The target is a DUF3630 family protein from Leptospira gomenensis, possibly a single domain of it: MQKYSWYRNEKGIYLCLSEYDSYDSFDEALDLIYKLLNCSFTEPIDAGYMKISDFNYEEEKLTLVFHEDLGCSIFGSFTQEETLKKIASLLPELKET

The starting binder is a 120-residue nanobody (VHH): QVQLQESGGGLVQAGGSLRLSCAASGSIFSFPRMDWDRQAPGKQRELVATITGRGRITYADSVKGRFTISRDNAKNTVYLQMNSLKPEDTAVYYCNAREFLDFFEDKDYWGQGTQVTVSS

A model of the two together, with the target as the first chain:
Amino acid sequence: MQKYSWYRNEKGIYLCLSEYDSYDSFDEALDLIYKLLNCSFTEPIDAGYMKISDFNYEEEKLTLVFHEDLGCSIFGSFTQEETLKKIASLLPELKET
Amino acid sequence: QVQLQESGGGLVQAGGSLRLSCAASGSIFSFPRMDWDRQAPGKQRELVATITGRGRITYADSVKGRFTISRDNAKNTVYLQMNSLKPEDTAVYYCNAREFLDFFEDKDYWGQGTQVTVSS
Repeated sequence: MQKYSWYRNEKGIYLCLSEYDSYDSFDEALDLIYKLLNCSFTEPIDAGYMKISDFNYEEEKLTLVFHEDLGCSIFGSFTQEETLKKIASLLPELKET
Repeated sequence: QVQLQESGGGLVQAGGSLRLSCAASGSIFSFPRMDWDRQAPGKQRELVATITGRGRITYADSVKGRFTISRDNAKNTVYLQMNSLKPEDTAVYYCNAREFLDFFEDKDYWGQGTQVTVSS
């Protein structure tokens, strides 16, 4: 099983974090990304069926999302695909720590 | 542009079976959620079955044990296997795909519907 998968729509690209697939796992996903990328998050906005928090990585804003149909994912625009691929390449290394 | 096309409806005797298909075109990715709904004459539209991209399945109580939803990602198609059909299953059956666009907007796609008629 892959540690991540991709979802795309007309708004952009979601890097779905396969191991973080519930509302309760949002804080775990946030901690993973903080440790991975050393970035700060905005105070999460919680709408019940979804939860979001923005962060900056390499001067680009990205968003950590939980949605009940997607699980936890990192959202970016189409111009941010290379940045998202960079983040995805780091995920297996954090599994070891 | 995403388009959904239902097929497989028709006339069947009570106790019979039908298999509905819903083929999605205009997307190379699976949808995060696909539903089958139905609407009988004079009644409100009712959710029949749901399947998510992660494989979570739910059924309306009235069809549980008789209907099976499934999907074939290679064909971008969702199916509804309907067994032990009853006259009360008579309705237009609609396929729905739901797409999470962003934090404030989901988008629904609906097919045209396929008639299922179950005679007593």

The site is mostly made of strands, which supply target Y7, R8, N9, Y14, M50, K51, I52, T63, V65, H67, L70, G71 and F75. Loops add E10, K11, D21, I45, A47, Y49, E68 and D69. Numbering is sequential along each chain and follows no antibody scheme.

Every structure and effect on binding here is a model's informed guess, not a measurement. Each design is compared with the baseline, the best design up to that point.

Design 1. Is F100→L, in the binder's CDR3, predicted to be harmful or helpful? The starting binder has no reliable placement on the target, so F100 has no known contacts.

Result: Very helpful, apparently. L100 settles against target Y14, M50 and H67, and its backbone hydrogen-bonds to target N9. Leucine probably fits a space that suits a rigid phenyl ring poorly. This design becomes the baseline.

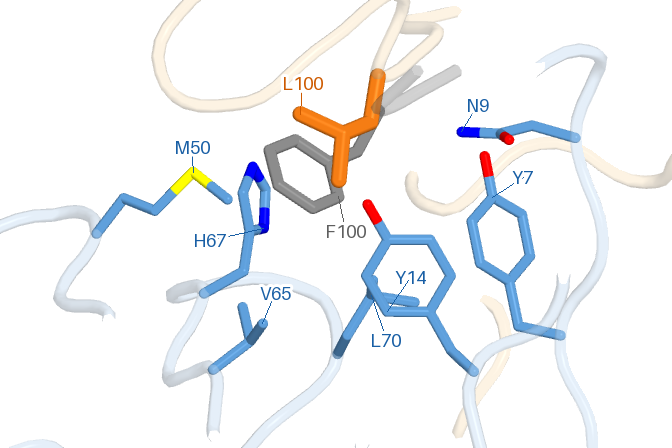
F100→L near target N9, Y14, M50 and H67, with the old side chain grey, the new one orange and target residues blue. Dashes in these pictures mark polar contacts in a single prediction; the text counts only contacts that most of the models share.

Design 2. CDR3 residue D102 rests against target K11. With D102→Y, would the modelled complex be more or less stable?

Result: Less stable. Y102 keeps K11 and reaches target F75, but binder F103 loses target Y14, and binder F104 loses its backbone hydrogen bond to target Y49. The larger ring seems to gain contact at its neighbours' expense.

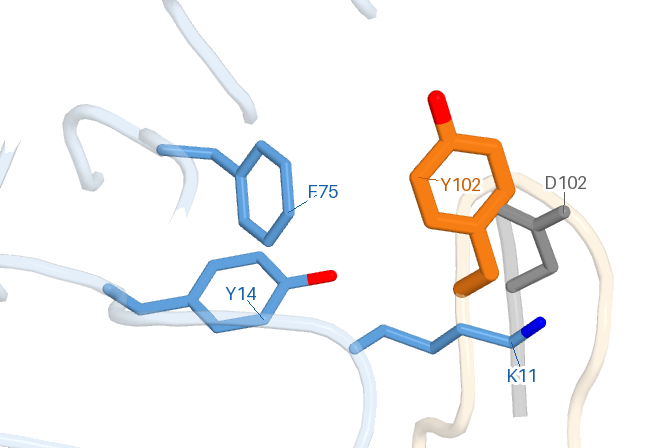
D102→Y with target K11, Y14 and F75.

Design 3. S30, in CDR1, just grazes target Y7. Does S30→R favour predicted binding or disfavour it?

Result: Strongly disfavours it. R30 gains a hydrogen bond to the backbone of target W6, so the contacts do not explain the decline.

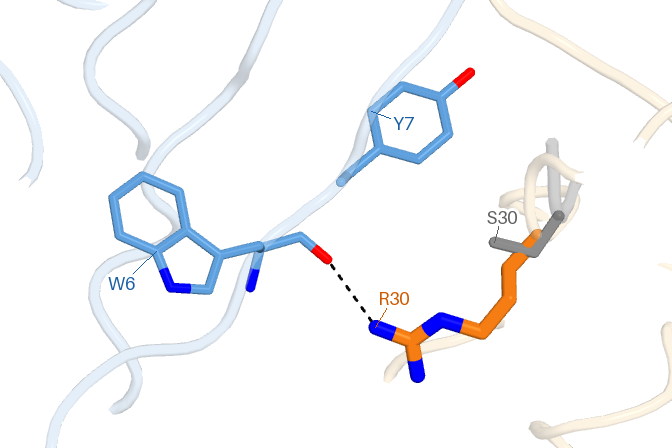
S30→R with target W6 and Y7.

Design 4. Are L100→R and D102→N together expected to harm or help? L100 lies against target Y14, M50 and H67 and bonds to N9, while D102 meets target K11.

Result: They harm greatly, it appears. The model can no longer place the binder reliably. A charge in leucine's largely nonpolar niche is a plausible cause, though the changes are not separated.

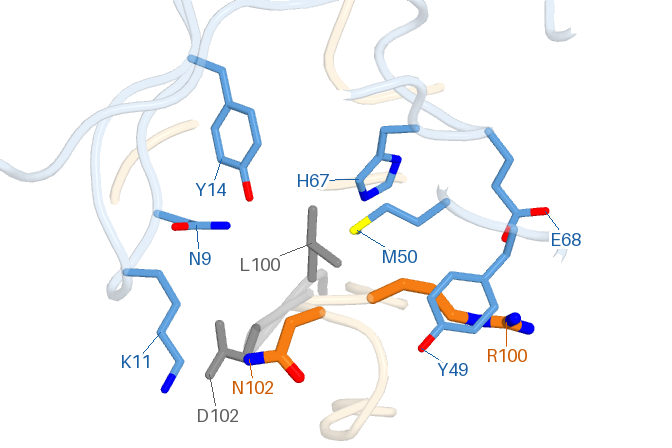
L100→R and D102→N with target N9, K11, Y14, M50 and H67.

Design 5. E99, in CDR3, makes no consistent contact with the target. Would E99→Q make the predicted complex more or less stable?

Result: Much less stable. The binder's placement becomes uncertain. Contacts offer no explanation, so any effect in this baseline may be indirect.

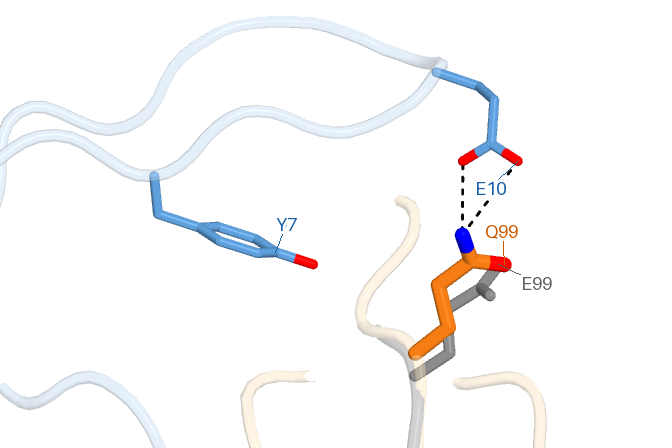
E99→Q with target Y7 and E10.

Design 6. P32, in CDR1, touches target Y7 and L70. F103, in CDR3, nestles among target Y14, M50, I52, T63, V65 and F75. Do P32→Q and F103→L favour computed binding?

Result: They strongly disfavour it. Q32 adds target D69 and binder R54 reaches target D21, but L103 loses T63 and V65, and binder F104 loses its bond to target Y49. Leucine may underfill the pocket, although Q32 could share the blame.

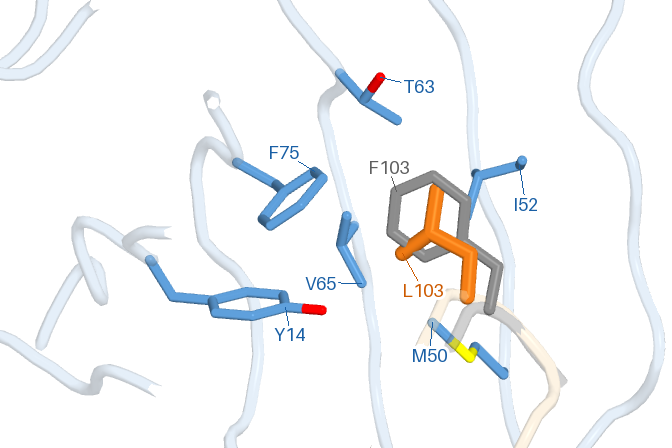
F103→L with target Y14, M50, I52, T63, V65 and F75.

Design 7. F104, in CDR3, covers target I45, A47, M50 and I52, and its backbone bonds to Y49. Is F104→G harmful or helpful in the model?

Result: Very harmful, apparently. No dependable binding arrangement remains. Glycine removes the ring from a hydrophobic patch and probably loosens the loop too.

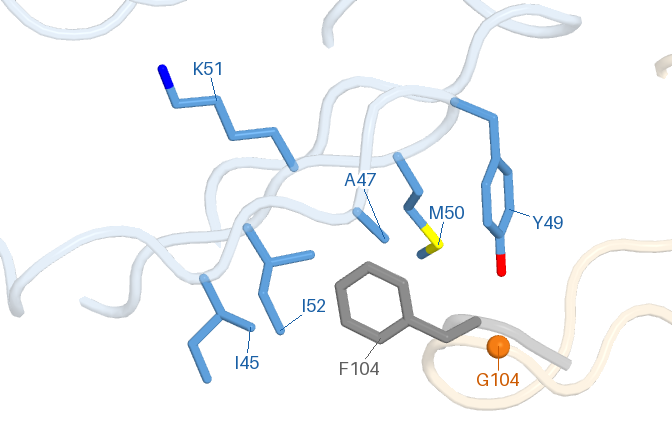
F104→G with target I45, A47, Y49, M50 and I52.

Design 8. F29, in CDR1, lies along target R8, N9 and E10. With F29→S, should we expect a more or less stable complex?

Result: A much less stable one, with no trustworthy placement. Even polar residues offer backbone and carbon chains for a ring to lean on, and serine is probably too small to cover them.

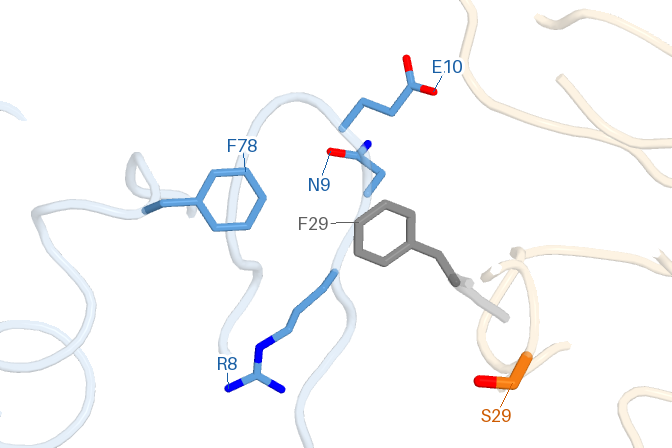
F29→S, laid onto the earlier design's pose, with target R8, N9 and E10.

Design 9. P32 touches target Y7 and L70, while G53, in CDR2, has no lasting target contact. Do P32→V and G53→A favour predicted binding or disfavour it?

Result: They favour it. V32 adds target D69, and A53 brushes D69 and L70. Binder S30 now sits against target Y7 with a backbone hydrogen bond. Binder R54 bonds to the backbone of target D21, while binder R56 loses its bond to that of E68.

These compact nonpolar residues may seat CDR1 and CDR2 more closely, but neither can be credited alone. Both join L100 in the baseline.

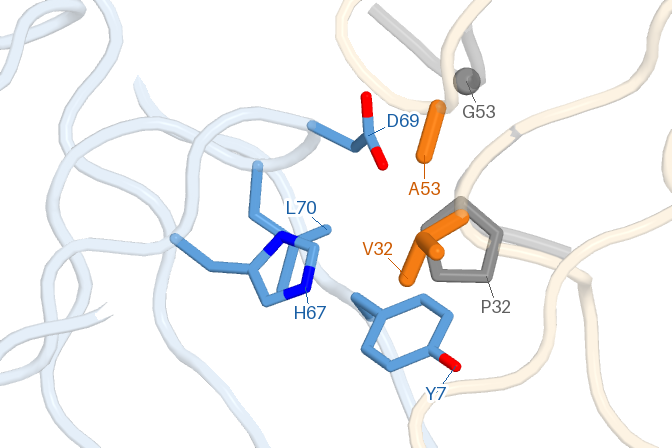
P32→V and G53→A with target Y7, H67, D69 and L70.

Design 10. F104 covers the hydrophobic patch around target I45 and bonds to Y49. D106, in CDR3, touches and hydrogen-bonds to target H67 but sits near the like charge of D69. Are F104→P and D106→V predicted to harm or help?

Result: They appear very harmful. The model loses confidence in where the binder sits. Proline lacks both the aromatic ring and a backbone NH, and valine's side chain cannot hydrogen-bond, so either could be responsible.

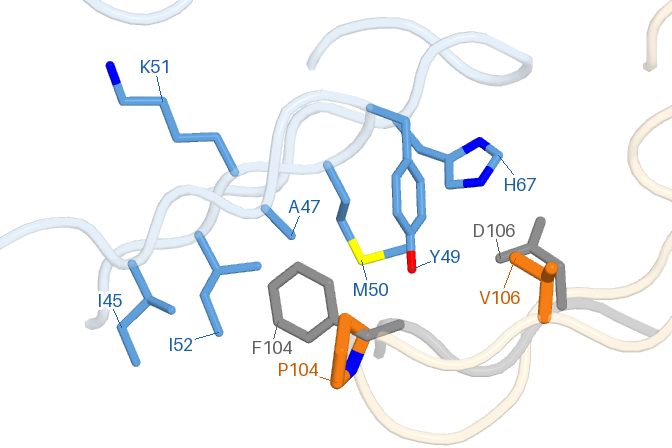
F104→P and D106→V with target I45, A47, Y49, M50, I52 and H67.

Design 11. D106 bonds to target H67, close to the acidic D69. Would D106→E leave the modelled complex more or less stable?

Result: Much less stable. E106 loses H67 yet stays near D69, and the binder shifts. Binder I28 and F31 pick up target Y7, and F31 also W6, but F29 leaves target N9 and E10, and S30 loses its bond to Y7. The charge is unchanged, so side-chain length probably matters.

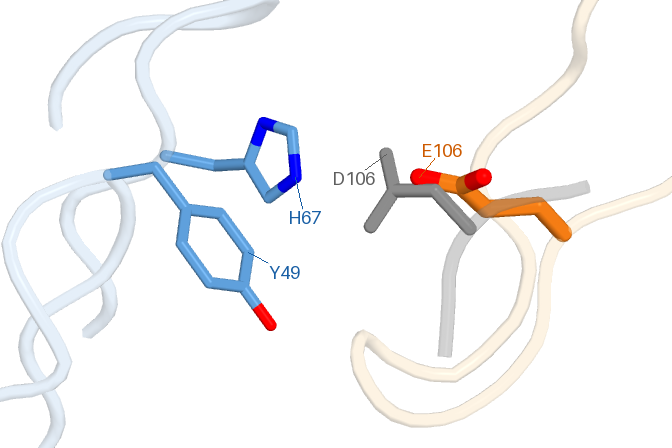
D106→E with target Y49 and H67.

Design 12. L100 contacts target N9, Y14, M50 and H67, and F103 fills the pocket running from target Y14 to F75. Do L100→V and F103→L favour computed binding?

Result: They strongly disfavour it. V100 gains a backbone bond to target Y7 but loses Y14 and M50, while L103 loses T63, V65 and F75. The extra bond seemingly cannot repay the lost packing.

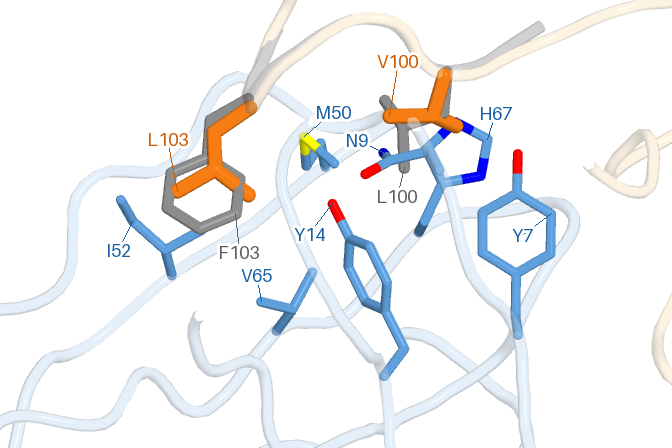
L100→V and F103→L with target Y7, N9, Y14, M50, I52, V65 and H67.

Design 13. F29 lies on target R8, N9, E10 and, in this baseline, F78. F104 covers target I45, A47, M50 and I52. Are F29→S and F104→R expected to be harmful or helpful?

Result: Very harmful, apparently, leaving the binder without a credible placement. F29→S was already damaging alone, so this says little about arginine, although a charge is unlikely to suit that hydrophobic patch.

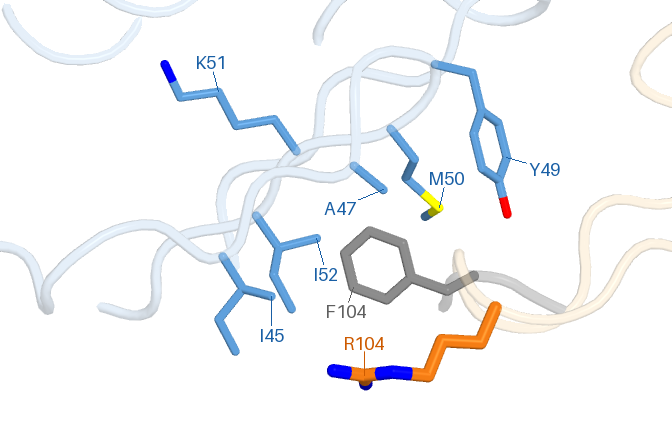
F104→R, laid onto the earlier design's pose, with target I45, A47, Y49, M50 and I52.

Design 14. D102 still rests against target K11. With V32 and A53 now present, would D102→Y make the predicted complex more or less stable?

Result: Less stable again. Y102 adds target F75 and binder D106 bonds to target Y49, but binder F29 loses target N9 and E10, and binder R54 loses target D69. Both baselines suggest that tyrosine disturbs other contacts. It also gives up a negative charge beside a lysine.

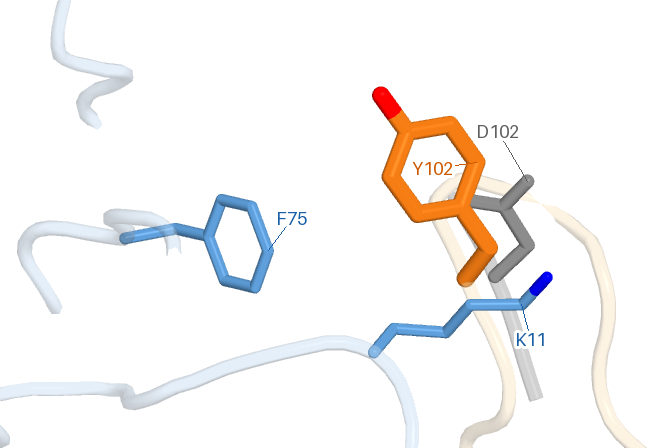
D102→Y with target K11 and F75.

Design 15. R54, in CDR2, touches target D21, D69 and L70, forming a salt bridge and a hydrogen bond with D21. E99 now sits near the like charge of target E10. Do R54→T and E99→Q favour predicted binding or disfavour it?

Result: They favour it. T54 keeps only L70, and Q99 skims target Y7. Binder A53 gains a backbone-to-backbone bond with target D69, while binder R56 bonds to the backbone of E68 and forms a salt bridge with D69. Binder S30 loses its packing against target Y7. Binder D106 loses its packing against target H67 but escapes D69.

Threonine may let CDR2 settle closer, and glutamine may relieve repulsion. Yet E99→Q alone fared badly in design 5, so its value seems to depend on context, and neither change earns sole credit. Both enter the baseline.

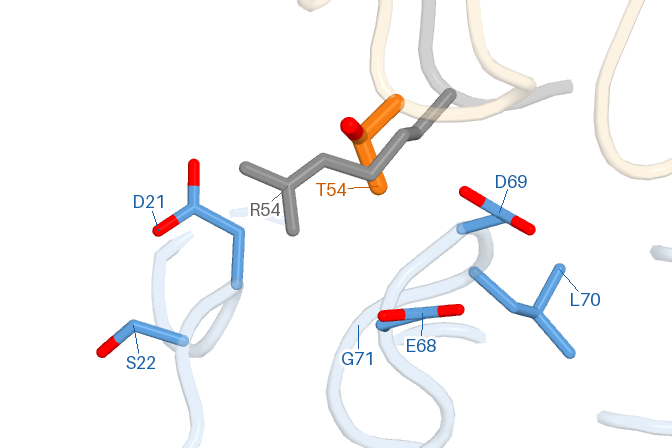
R54→T with target D21, E68, D69 and L70.

Design 16. F29 lies along target R8, N9 and E10, and D106 bonds to target H67. Are F29→L and D106→T harmful or helpful in the model?

Result: Very harmful, apparently. L29 only grazes target Y7 and R8, and T106 only grazes H67. Despite new contacts elsewhere, binder A53 and R56 lose their bonds to target D69, and binder L100 loses target M50. Neither replacement seems to reproduce the original fit.

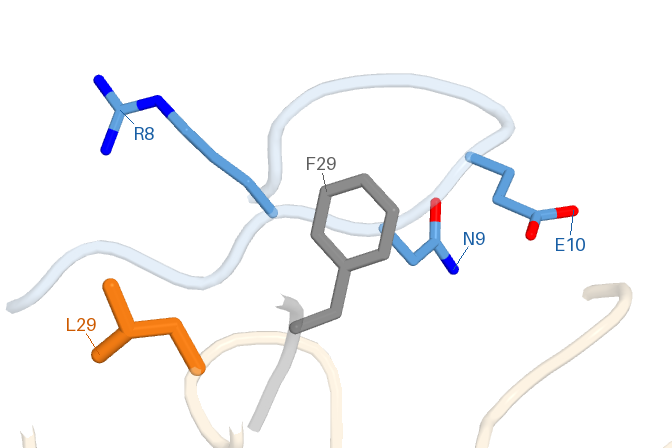
F29→L with target R8, N9 and E10.

Design 17. F103 sits among target Y14, M50, I52, T63, V65 and F75. With F103→Y, would the computed complex be more or less stable?

Result: Much less stable. Y103 loses Y14 and M50. Some contacts appear elsewhere, but binder L100 leaves target H67, binder D102 leaves target K11, and binder A53 loses its bond to target D69. The pocket probably cannot accept an added hydroxyl without displacing the ring.

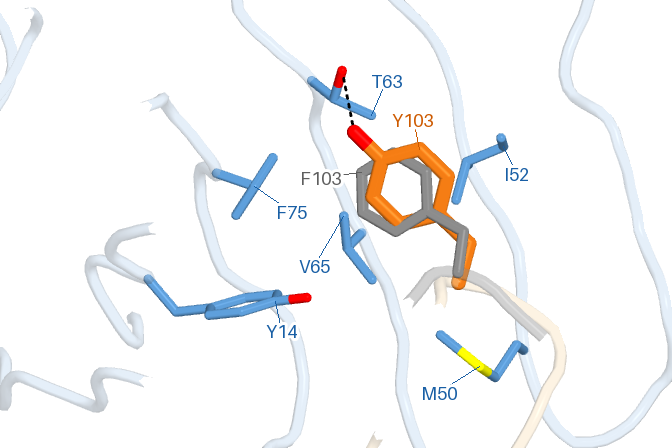
F103→Y with target Y14, M50, I52, T63, V65 and F75.

Design 18. R98, in CDR3, forms salt bridges with target E68 and D69. F104 covers target I45, A47, M50 and I52 and bonds to Y49. Do R98→S and F104→I favour predicted binding?

Result: They strongly disfavour it. S98 holds no steady contact, and I104 keeps only A47. Binder A53 loses its bond to target D69, which binder D106 again approaches. Lost charge pairing and lost hydrophobic cover may both contribute.

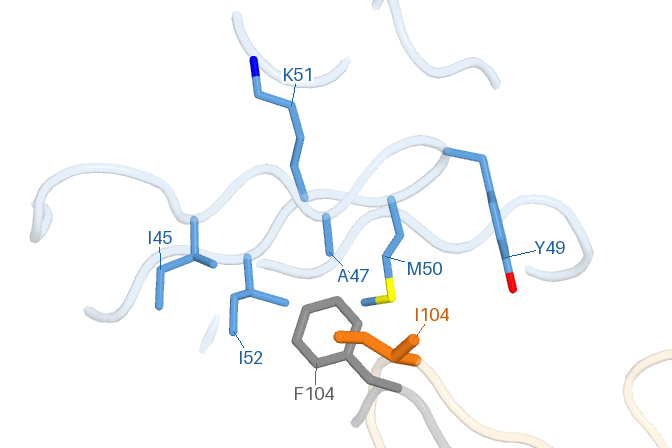
F104→I with target I45, A47, Y49, M50 and I52.

Design 19. R33, in CDR1, leans on target D69, while L101, in CDR3, lightly touches target N9 and K11. Are R33→G and L101→S predicted to harm or help?

Result: They seem very harmful. The binder has no reliable position. Removing a positive charge near the acidic loop or altering loop shape could explain this, but the changes cannot be told apart.

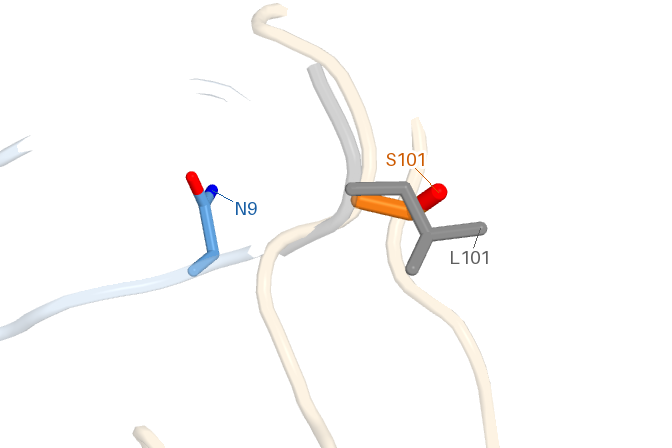
L101→S with target N9.

The best overall is design 15, which carries P32→V, G53→A, R54→T, E99→Q and F100→L. It is predicted to bind far better than the start, with a confidently modelled interface: QVQLQESGGGLVQAGGSLRLSCAASGSIFSFVRMDWDRQAPGKQRELVATITATGRITYADSVKGRFTISRDNAKNTVYLQMNSLKPEDTAVYYCNARQLLDFFEDKDYWGQGTQVTVSS

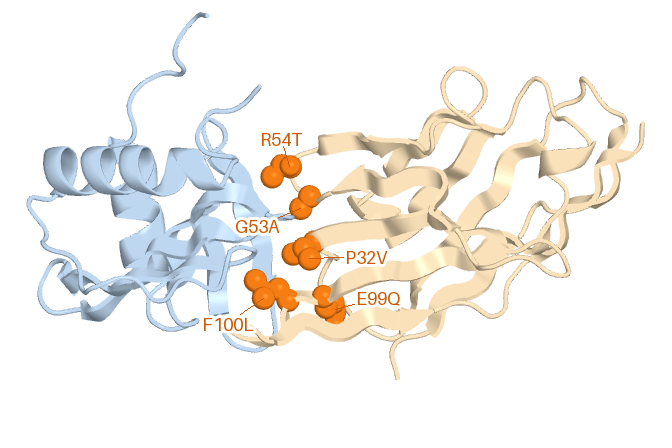
The whole final complex, with the target pale blue, the binder pale orange and side chains that differ from the start as orange spheres.

The predictions favour a closely fitted hydrophobic core in CDR3: leucine at 100 against target Y14, M50 and H67, phenylalanine at 103 in the pocket reaching T63, V65 and F75, and phenylalanine at 104 over I45, A47, M50 and I52. Backbone bonds from binder 100 and 104 to target N9 and Y49 accompany this packing.

Around the core, they favour binder F29 along target R8 to E10, a small S30 by target Y7, and short aspartates at 102 and 106 facing target K11 and H67. The target's acidic E68 and D69 are met by binder R33, R56 and R98. Compact V32, A53 and T54 suit the region around target L70, though these and Q99 are supported only in combination.

The predictions argue against shrinking the phenylalanines at 29, 103 and 104, adding a hydroxyl at 103, lengthening D106, or putting bulky residues at 30 and 102. On this target, a new contact seems worth little if it unsettles those already made.